A nanobody against a Rhodococcus cold shock domain, mutation by mutation

The target was a cold shock domain-containing protein from Rhodococcus rhodochrous: MTSRGVVRFWRREDGWGAIDCVQTPGGCWVHFSEVEIDGFRALDPGQEVDFEWQKPTGRVEGFAFMATQVRPVRAEHDR

The starting binder was a 119-residue nanobody: EVQLVESGGGLVQPGGSLRLSCAASGFTFSEHFMSWVRQAPGKGLEWVSYILSDGSYSNYADSVKGRFTISRDNSKNTLYLQMNSLRAEDTASYYCARSSVESGRFAVWGQGTLVTVSS

In silico complex, binder last:
Amino acid sequence: MTSRGVVRFWRREDGWGAIDCVQTPGGCWVHFSEVEIDGFRALDPGQEVDFEWQKPTGRVEGFAFMATQVRPVRAEHDR
Amino acid sequence: EVQLVESGGGLVQPGGSLRLSCAASGFTFSEHFMSWVRQAPGKGLEWVSYILSDGSYSNYADSVKGRFTISRDNSKNTLYLQMNSLRAEDTASYYCARSSVESGRFAVWGQGTLVTVSS
Repeated sequence: MTSRGVVRFWRREDGWGAIDCVQTPGGCWVHFSEVEIDGFRALDPGQEVDFEWQKPTGRVEGFAFMATQVRPVRAEHDR
Repeated sequence: EVQLVESGGGLVQPGGSLRLSCAASGFTFSEHFMSWVRQAPGKGLEWVSYILSDGSYSNYADSVKGRFTISRDNSKNTLYLQMNSLRAEDTASYYCARSSVESGRFAVWGQGTLVTVSS
């Protein structure tokens, strides 16, 4: 499922964080290897992203959802 | 007491294979995603792979993709790394790790197992 969300937090030392999205109550866990950025793969709190998500059988760090194919949204004036 | 104990390292020729194991105890293994990381002599830590708590999804560093396979057996509290087509640049100490959200910044690490790829 492709959705738009906002980064809740990012743990730079551990390389993972969480994304908030209305379609994934409680948030999505995201590992840095799933972030589609050239160069250093990290996100910042408050950053808008487009992403796919899935609901694994168990929880990941307390999250019911996980994100993949995470792409930063470019900043634009008319959005 | 939380413990992670790696084993299966050794000396292997280029192109060879090894299977690493990580025995976990002191926590509910099936509730945590697990990672392999490695450290080459004199270098920093390099993430290798992770696998979700139920084993349903895993991912790899580009440098090992297609050659290494992470897996887990939750009934045995054990994490595995199958390493095929080994190269000299894979020489490193390999650590299994559990990232912890509850205690902030600290990850739980094993003692490591040394893999030397040399002719």

The site combined target strand residues W29, H31, M66 and T68, helical residues F32, S33 and E34, and a loop carrying P56, T57 and V60. Binder F33 in CDR1 lay against W29 and V60, framework W47 covered H31 through S33, and CDR2 supplied the rest through Y50, L52, D54, Y57 and N59. Numbering is sequential along each chain and follows no antibody scheme.

All structures and binding outcomes here were computed, not measured. Each round mutated the best design so far, called the reference. Mutated residues always belong to the binder, and their contact partners to the target.

Round 1 made F33W + S103G. F33 had rested on target W29 and V60, while S103 in CDR3 had no lasting contact. Predicted affinity increased greatly, and this became the reference. W33 lay against W16, W29, H31 and E61 and hydrogen bonded to E61, while G103 grazed E13. Tryptophan's larger ring and NH donor plausibly suited this aromatic patch with its acidic edge, though the glycine may also have contributed.

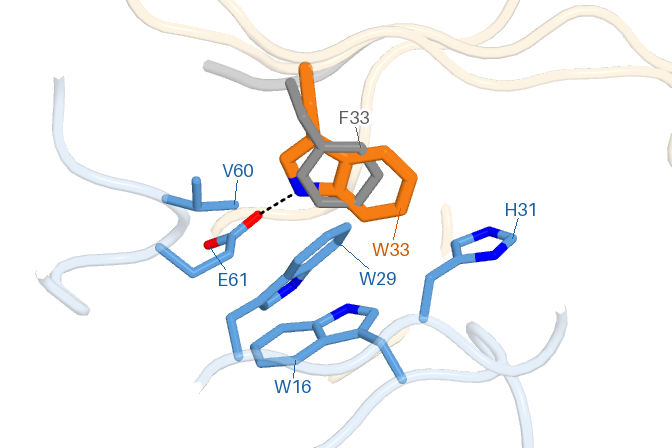
F33W beside target W16, W29, H31, V60 and E61, with the old side chain gray, the new one orange and the target blue. Only one of the repeated predictions is pictured each time, with dashes for its possible hydrogen bonds; the text goes by what most predictions agree on, which may be fewer bonds.

Round 2 tried N59D in CDR2, where the asparagine had hydrogen bonded to target S33 and E34. The predicted effect was strongly negative, and N59 stayed. The variant could not be placed reliably on the target. Aspartate has nearly the same shape, but it lacks the amide donor and would probably repel E34.

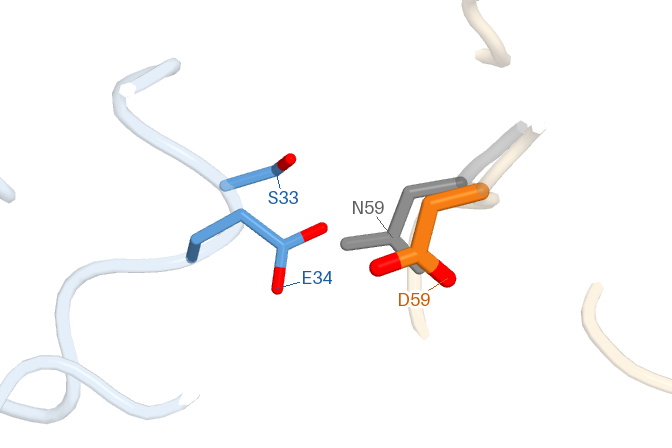
N59D beside target S33 and E34.

Round 3 introduced L52R. This CDR2 leucine had nestled among target W29, P56, V60 and M66. By the model, the variant was far less likely to bind, and it was dropped. No dependable pose emerged. A long, charged side chain was probably hard to accommodate among these nonpolar groups.

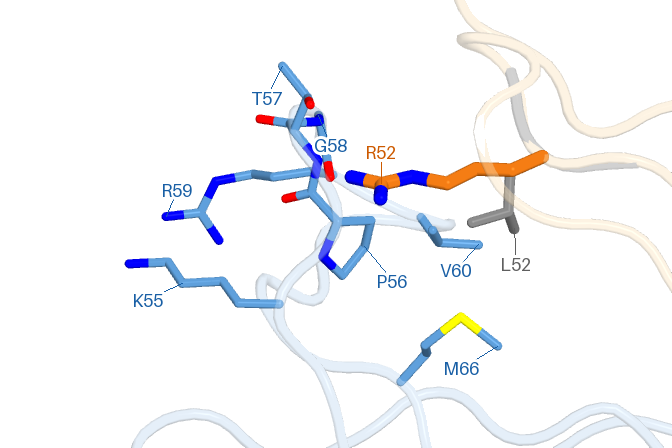
L52R laid onto the reference pose, with target K55 through V60 and M66.

Round 4 combined W33F + G104Y. W33 had contacted target W16, W29, H31 and E61, and G104 in CDR3 had brushed E13. Predicted affinity decreased, so the reference stood. F33 still met W29 and E61 but lost W16, H31 and the hydrogen bond, while Y104 found no steady partner. The losses at 33 offered a likely explanation, although the tyrosine's share was unknown.

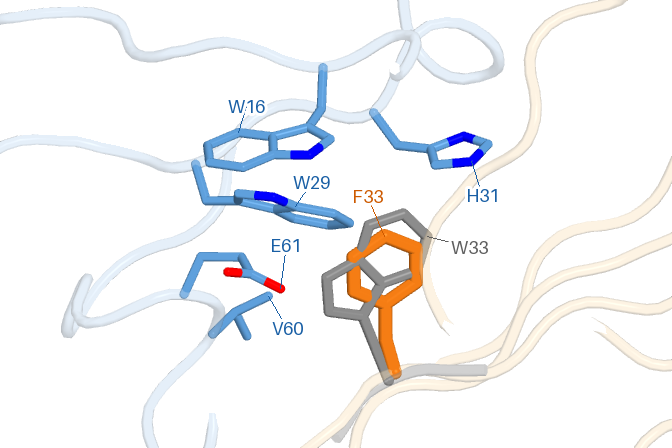
W33F beside target W16, W29, H31, V60 and E61.

Round 5 made W33V alone, replacing the same ring and its hydrogen bond to target E61. Predicted affinity decreased sharply, and W33 was retained. Valine reached only W29 and V60, and a new contact between binder D54 and target T57 did not compensate. This single mutation showed that position 33 mattered in its own right, presumably because a small branched side chain could not span the aromatic patch.

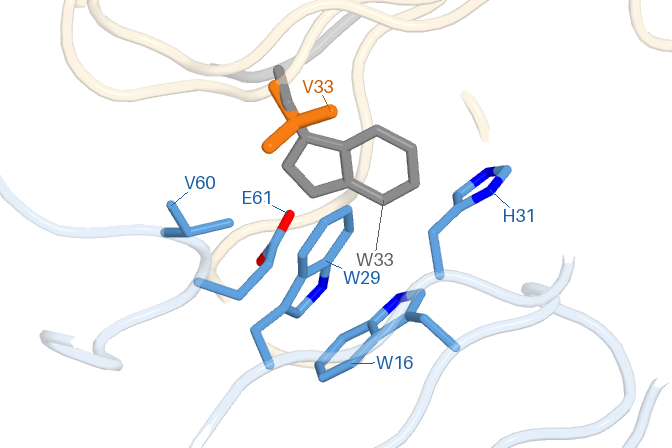
W33V beside target W16, W29, H31, V60 and E61.

Round 6 paired Y57R + E102Q. Y57 in CDR2 had hydrogen bonded to target E34 and lain against E34, M66 and T68, while E102 in CDR3 had no steady partner. The predicted effect was positive, and both mutations entered the reference. R57 formed a salt bridge with E34 and kept M66 and T68, while Q102 grazed E13. Binder D54 gained contact with target T57, and binder S56 and N59 gained hydrogen bonds to Q54 and the S33 backbone, respectively. Arginine can pair with an acid while its stem covers nonpolar surface, and removing a negative charge near E13 could also have helped. The two effects were not separated.

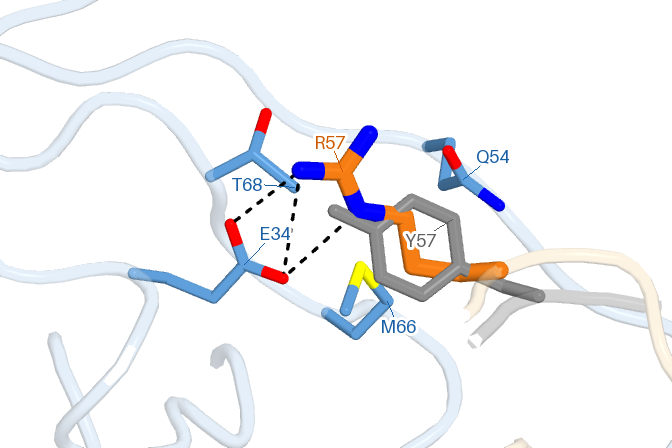
Y57R beside target E34, Q54, M66 and T68.

Round 7 tested S53L + N59K in CDR2. S53 had skimmed target T57, and N59 had hydrogen bonded to S33 and E34. The model rated this variant less likely to bind, and neither mutation was kept. L53 met G58, while K59 stayed against S33 and E34 without hydrogen bonds. Taken with round 2, this suggested that the amide's bonding geometry suited position 59 better than either charge, though L53 may have shared the blame.

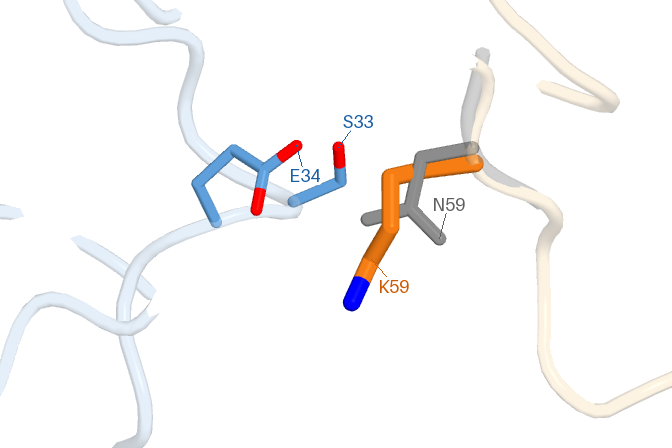
N59K beside target S33 and E34.

Round 8 made W33F + R105G. W33 had covered target W16, W29, H31, V60 and E61, and R105 in CDR3 had formed a salt bridge with E13. There was a large decrease in predicted affinity, leaving the reference unchanged. F33 kept those neighbors but lost the E61 hydrogen bond, and G105 only brushed E13 and D14. Binder S100 gained contact with target F32, while N59 lost its hydrogen bond to E34. Any of the lost polar interactions could have mattered.

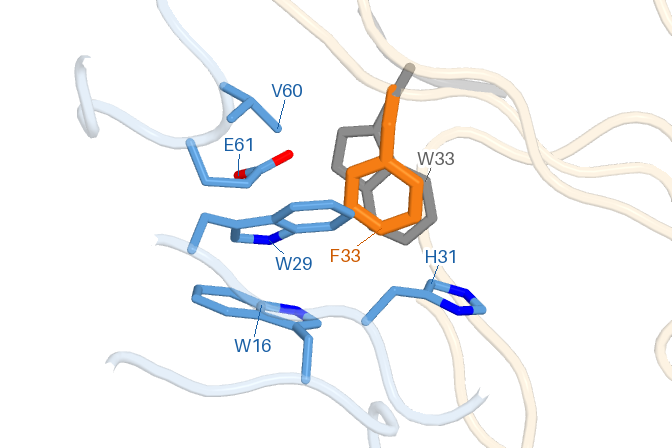
W33F among target W16, W29, H31, V60 and E61.

Round 9 introduced G103D + R105D. G103 had grazed target E13, the salt bridge partner of R105. The predicted effect was strongly negative, and the pair was discarded. D103 made no lasting contact, D105 scarcely reached D14, and binder N59 lost its hold on E34. Besides removing the bridge, the mutations probably set up repulsion with the acidic target loop.

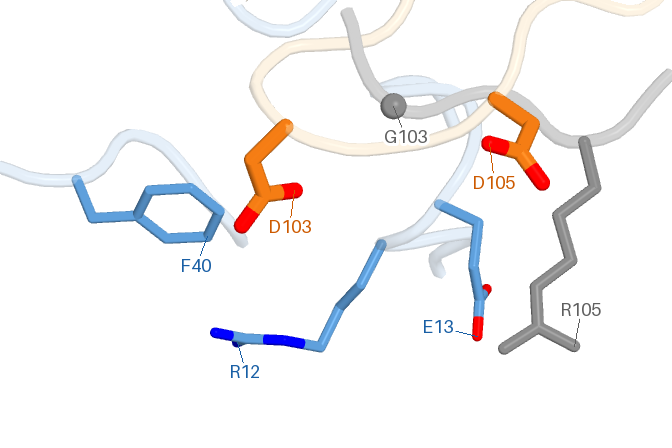
G103D + R105D with target R12, E13 and F40.

Round 10 tried Y50Q + N59L in CDR2. Y50 had rested on target W29 and H31 and hydrogen bonded to E34, while N59 had bonded to S33 and E34. The variant was much less likely to bind, by the model, and the reference held. Its placement was too uncertain to assign contacts. Glutamine lacks the ring and leucine's side chain cannot hydrogen bond, so either could have undermined the region around E34.

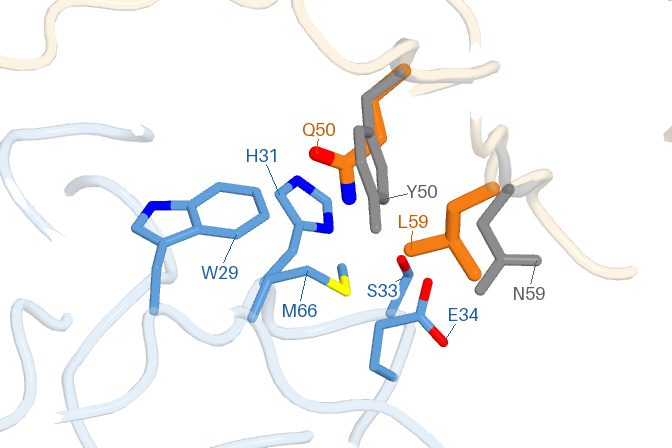
Y50Q + N59L laid onto the reference pose, with target W29, H31, S33, E34 and M66.

Round 11 combined W33N + V101Y. W33 had spanned the aromatic patch and bonded to target E61, while V101 in CDR3 had lightly touched E13 and D14. Predicted affinity decreased greatly, and both mutations were dropped. N33 barely reached W29 and V60, and Y101 only grazed D14. Binder R105 came close to the like-charged target R11, and binder D54 lost its packing against T57. As with valine, losing the broad ring was a likely cost, though not isolated here.

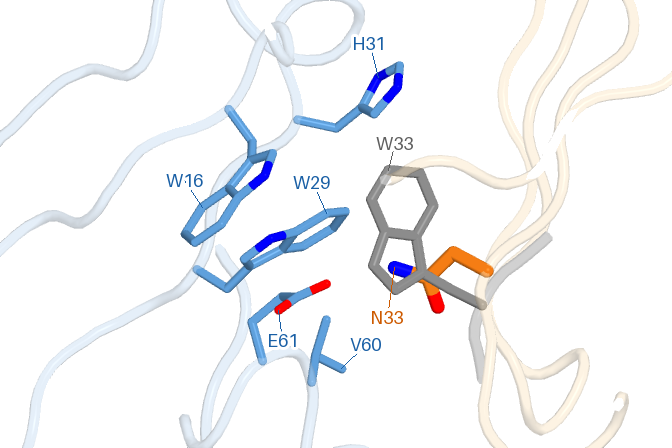
W33N beside target W16, W29, H31, V60 and E61.

Round 12 made G104P + R105Y. G104 had brushed target D14, and R105 had paired with E13. The predicted effect was large and negative, so the reference remained. Neither new residue held a steady contact, although binder D54 gained a hydrogen bond to T57. The missing salt bridge fitted rounds 8 and 9, but proline could also have distorted CDR3.

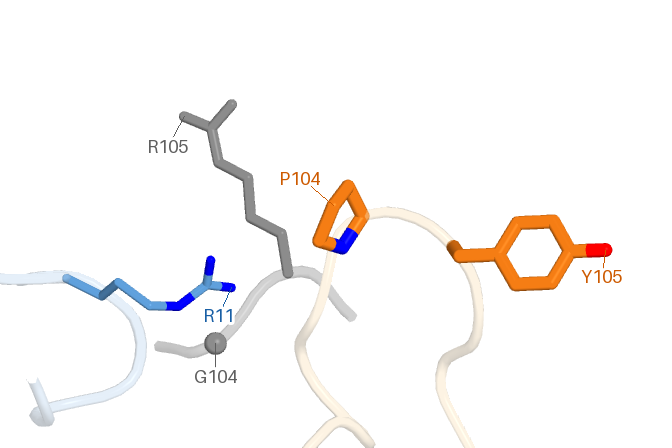
G104P + R105Y near target R11, with the reference binder laid onto the variant's pose.

Round 13 tested S53G, at a serine that had only skimmed target T57. Predicted affinity increased, and the variant became the reference. G53 had no steady contact itself, but its neighbor D54 exchanged packing against T57 for a hydrogen bond to it. Glycine permits unusual backbone angles and may have let CDR2 settle more comfortably. The contacts alone did not establish the cause.

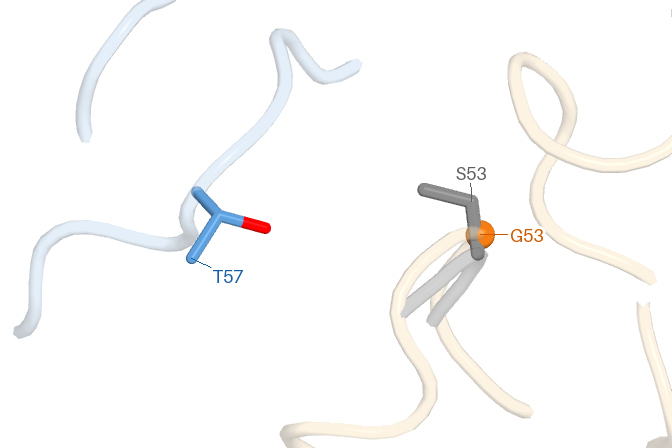
S53G beside target T57.

Round 14 paired Y50Q + S100N. Y50 had contacted target W29, H31 and E34, and S100 in CDR3 had grazed D14. By the model, binding became far less likely, and neither mutation was carried forward. No reliable pose was found. Y50Q was shared with round 10, which cast suspicion on the loss of tyrosine, although it had a companion mutation each time.

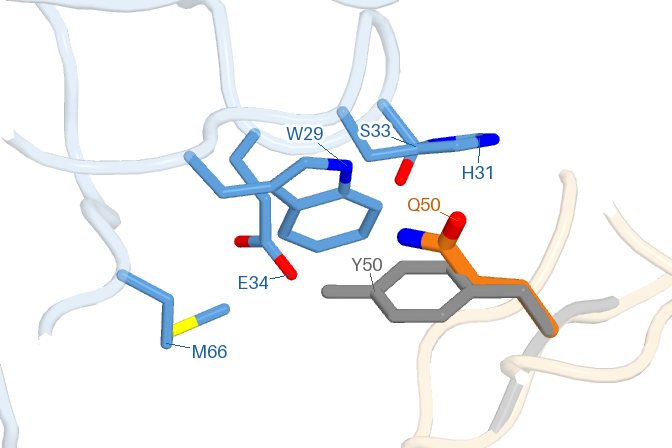
Y50Q laid onto the reference pose, with target W29, H31, S33, E34 and M66.

Round 15 introduced L52D, at the leucine seated among target W29, P56, V60 and M66. Predicted affinity decreased steeply, and L52 stayed. The complex could not be modeled with confidence. Since arginine had fared similarly, the likely problem was burying a charge of either sign in a hydrophobic cluster.

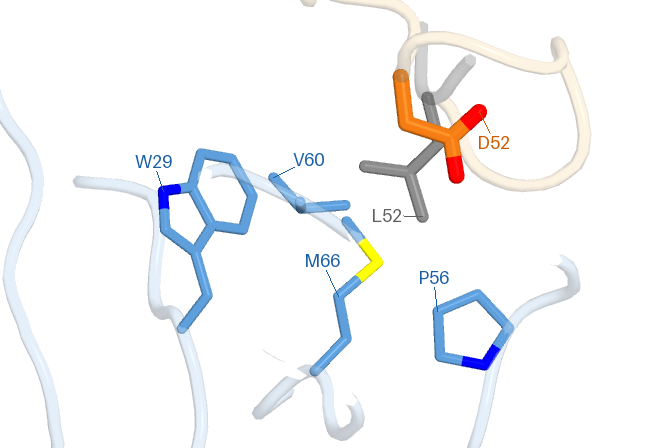
L52D beside target W29, P56, V60 and M66.

Round 16 tried L52F + S56N. L52 had occupied that same cluster, and S56 in CDR2 had lightly touched target Q54 and P56. A strongly negative predicted effect left the reference in place. There was no trustworthy pose to inspect. Phenylalanine is nonpolar but larger and more rigid than leucine, so shape may also have mattered at 52, unless S56N was responsible.

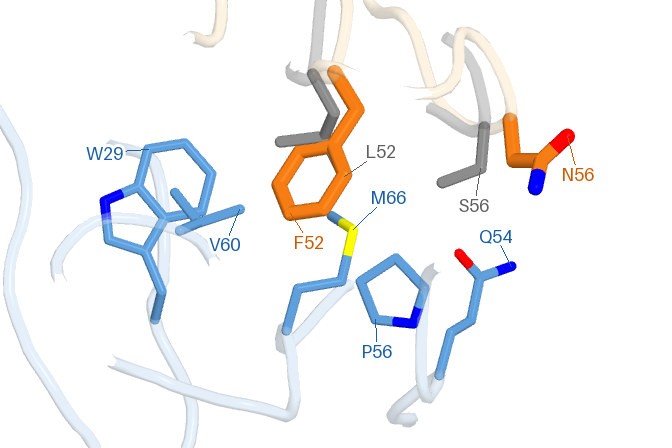
L52F + S56N with target W29, Q54, P56, V60 and M66.

Round 17 made Y50E + S56L. Y50 had lain on target W29 and H31 and bonded to E34, while S56 had brushed Q54 and P56. The model found the variant far less likely to bind, and it was set aside. Its pose was unresolved. Glutamate would remove the ring and put an acid beside E34, a plausible penalty, though S56L could have added to it.

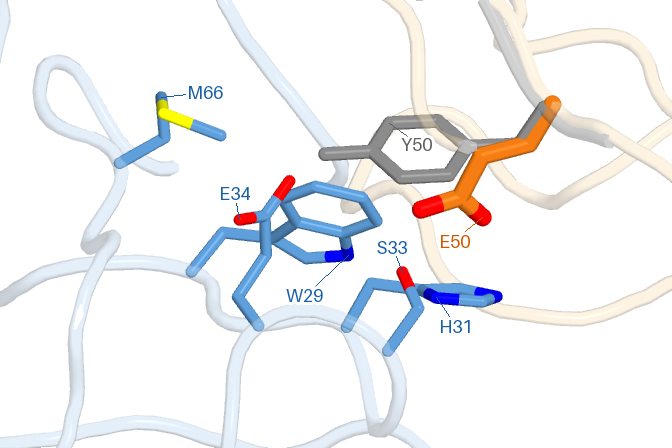
Y50E laid onto the reference pose, with target W29, H31, S33, E34 and M66.

The best design came from round 13 and carried F33W + S53G + Y57R + E102Q + S103G. Its interface was confidently modeled, and its predicted affinity was far above that of the start. Its sequence was: EVQLVESGGGLVQPGGSLRLSCAASGFTFSEHWMSWVRQAPGKGLEWVSYILGDGSRSNYADSVKGRFTISRDNSKNTLYLQMNSLRAEDTASYYCARSSVQGGRFAVWGQGTLVTVSS

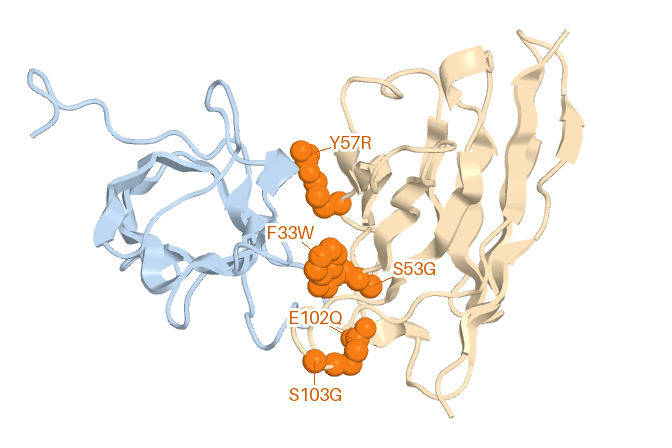
The whole final complex, with the target pale blue, the binder pale orange and the side chains that differ from the start as orange spheres.

For this target, the predictions favored an aromatic and hydrophobic core. At binder 33 that meant tryptophan, covering target W16, W29, H31 and V60 and hydrogen bonding to E61. At 52 it meant leucine, fitted against W29, P56, V60 and M66. Around target E34, the favored set was tyrosine at 50, arginine at 57 and asparagine at 59, supplying hydrogen bonds and a complementary charge. Glycine was preferred to serine at 53, beside the bonds from binder D54 to target T57. Binder W47 and D54 belonged to the interface but were never varied.

The predictions disfavored smaller side chains at 33, charge at 52 and aspartate at 59. They also argued for keeping Y50 and R105 and for avoiding CDR3 acids near target E13 and D14, although that evidence, like the case for R57, came only from paired mutations.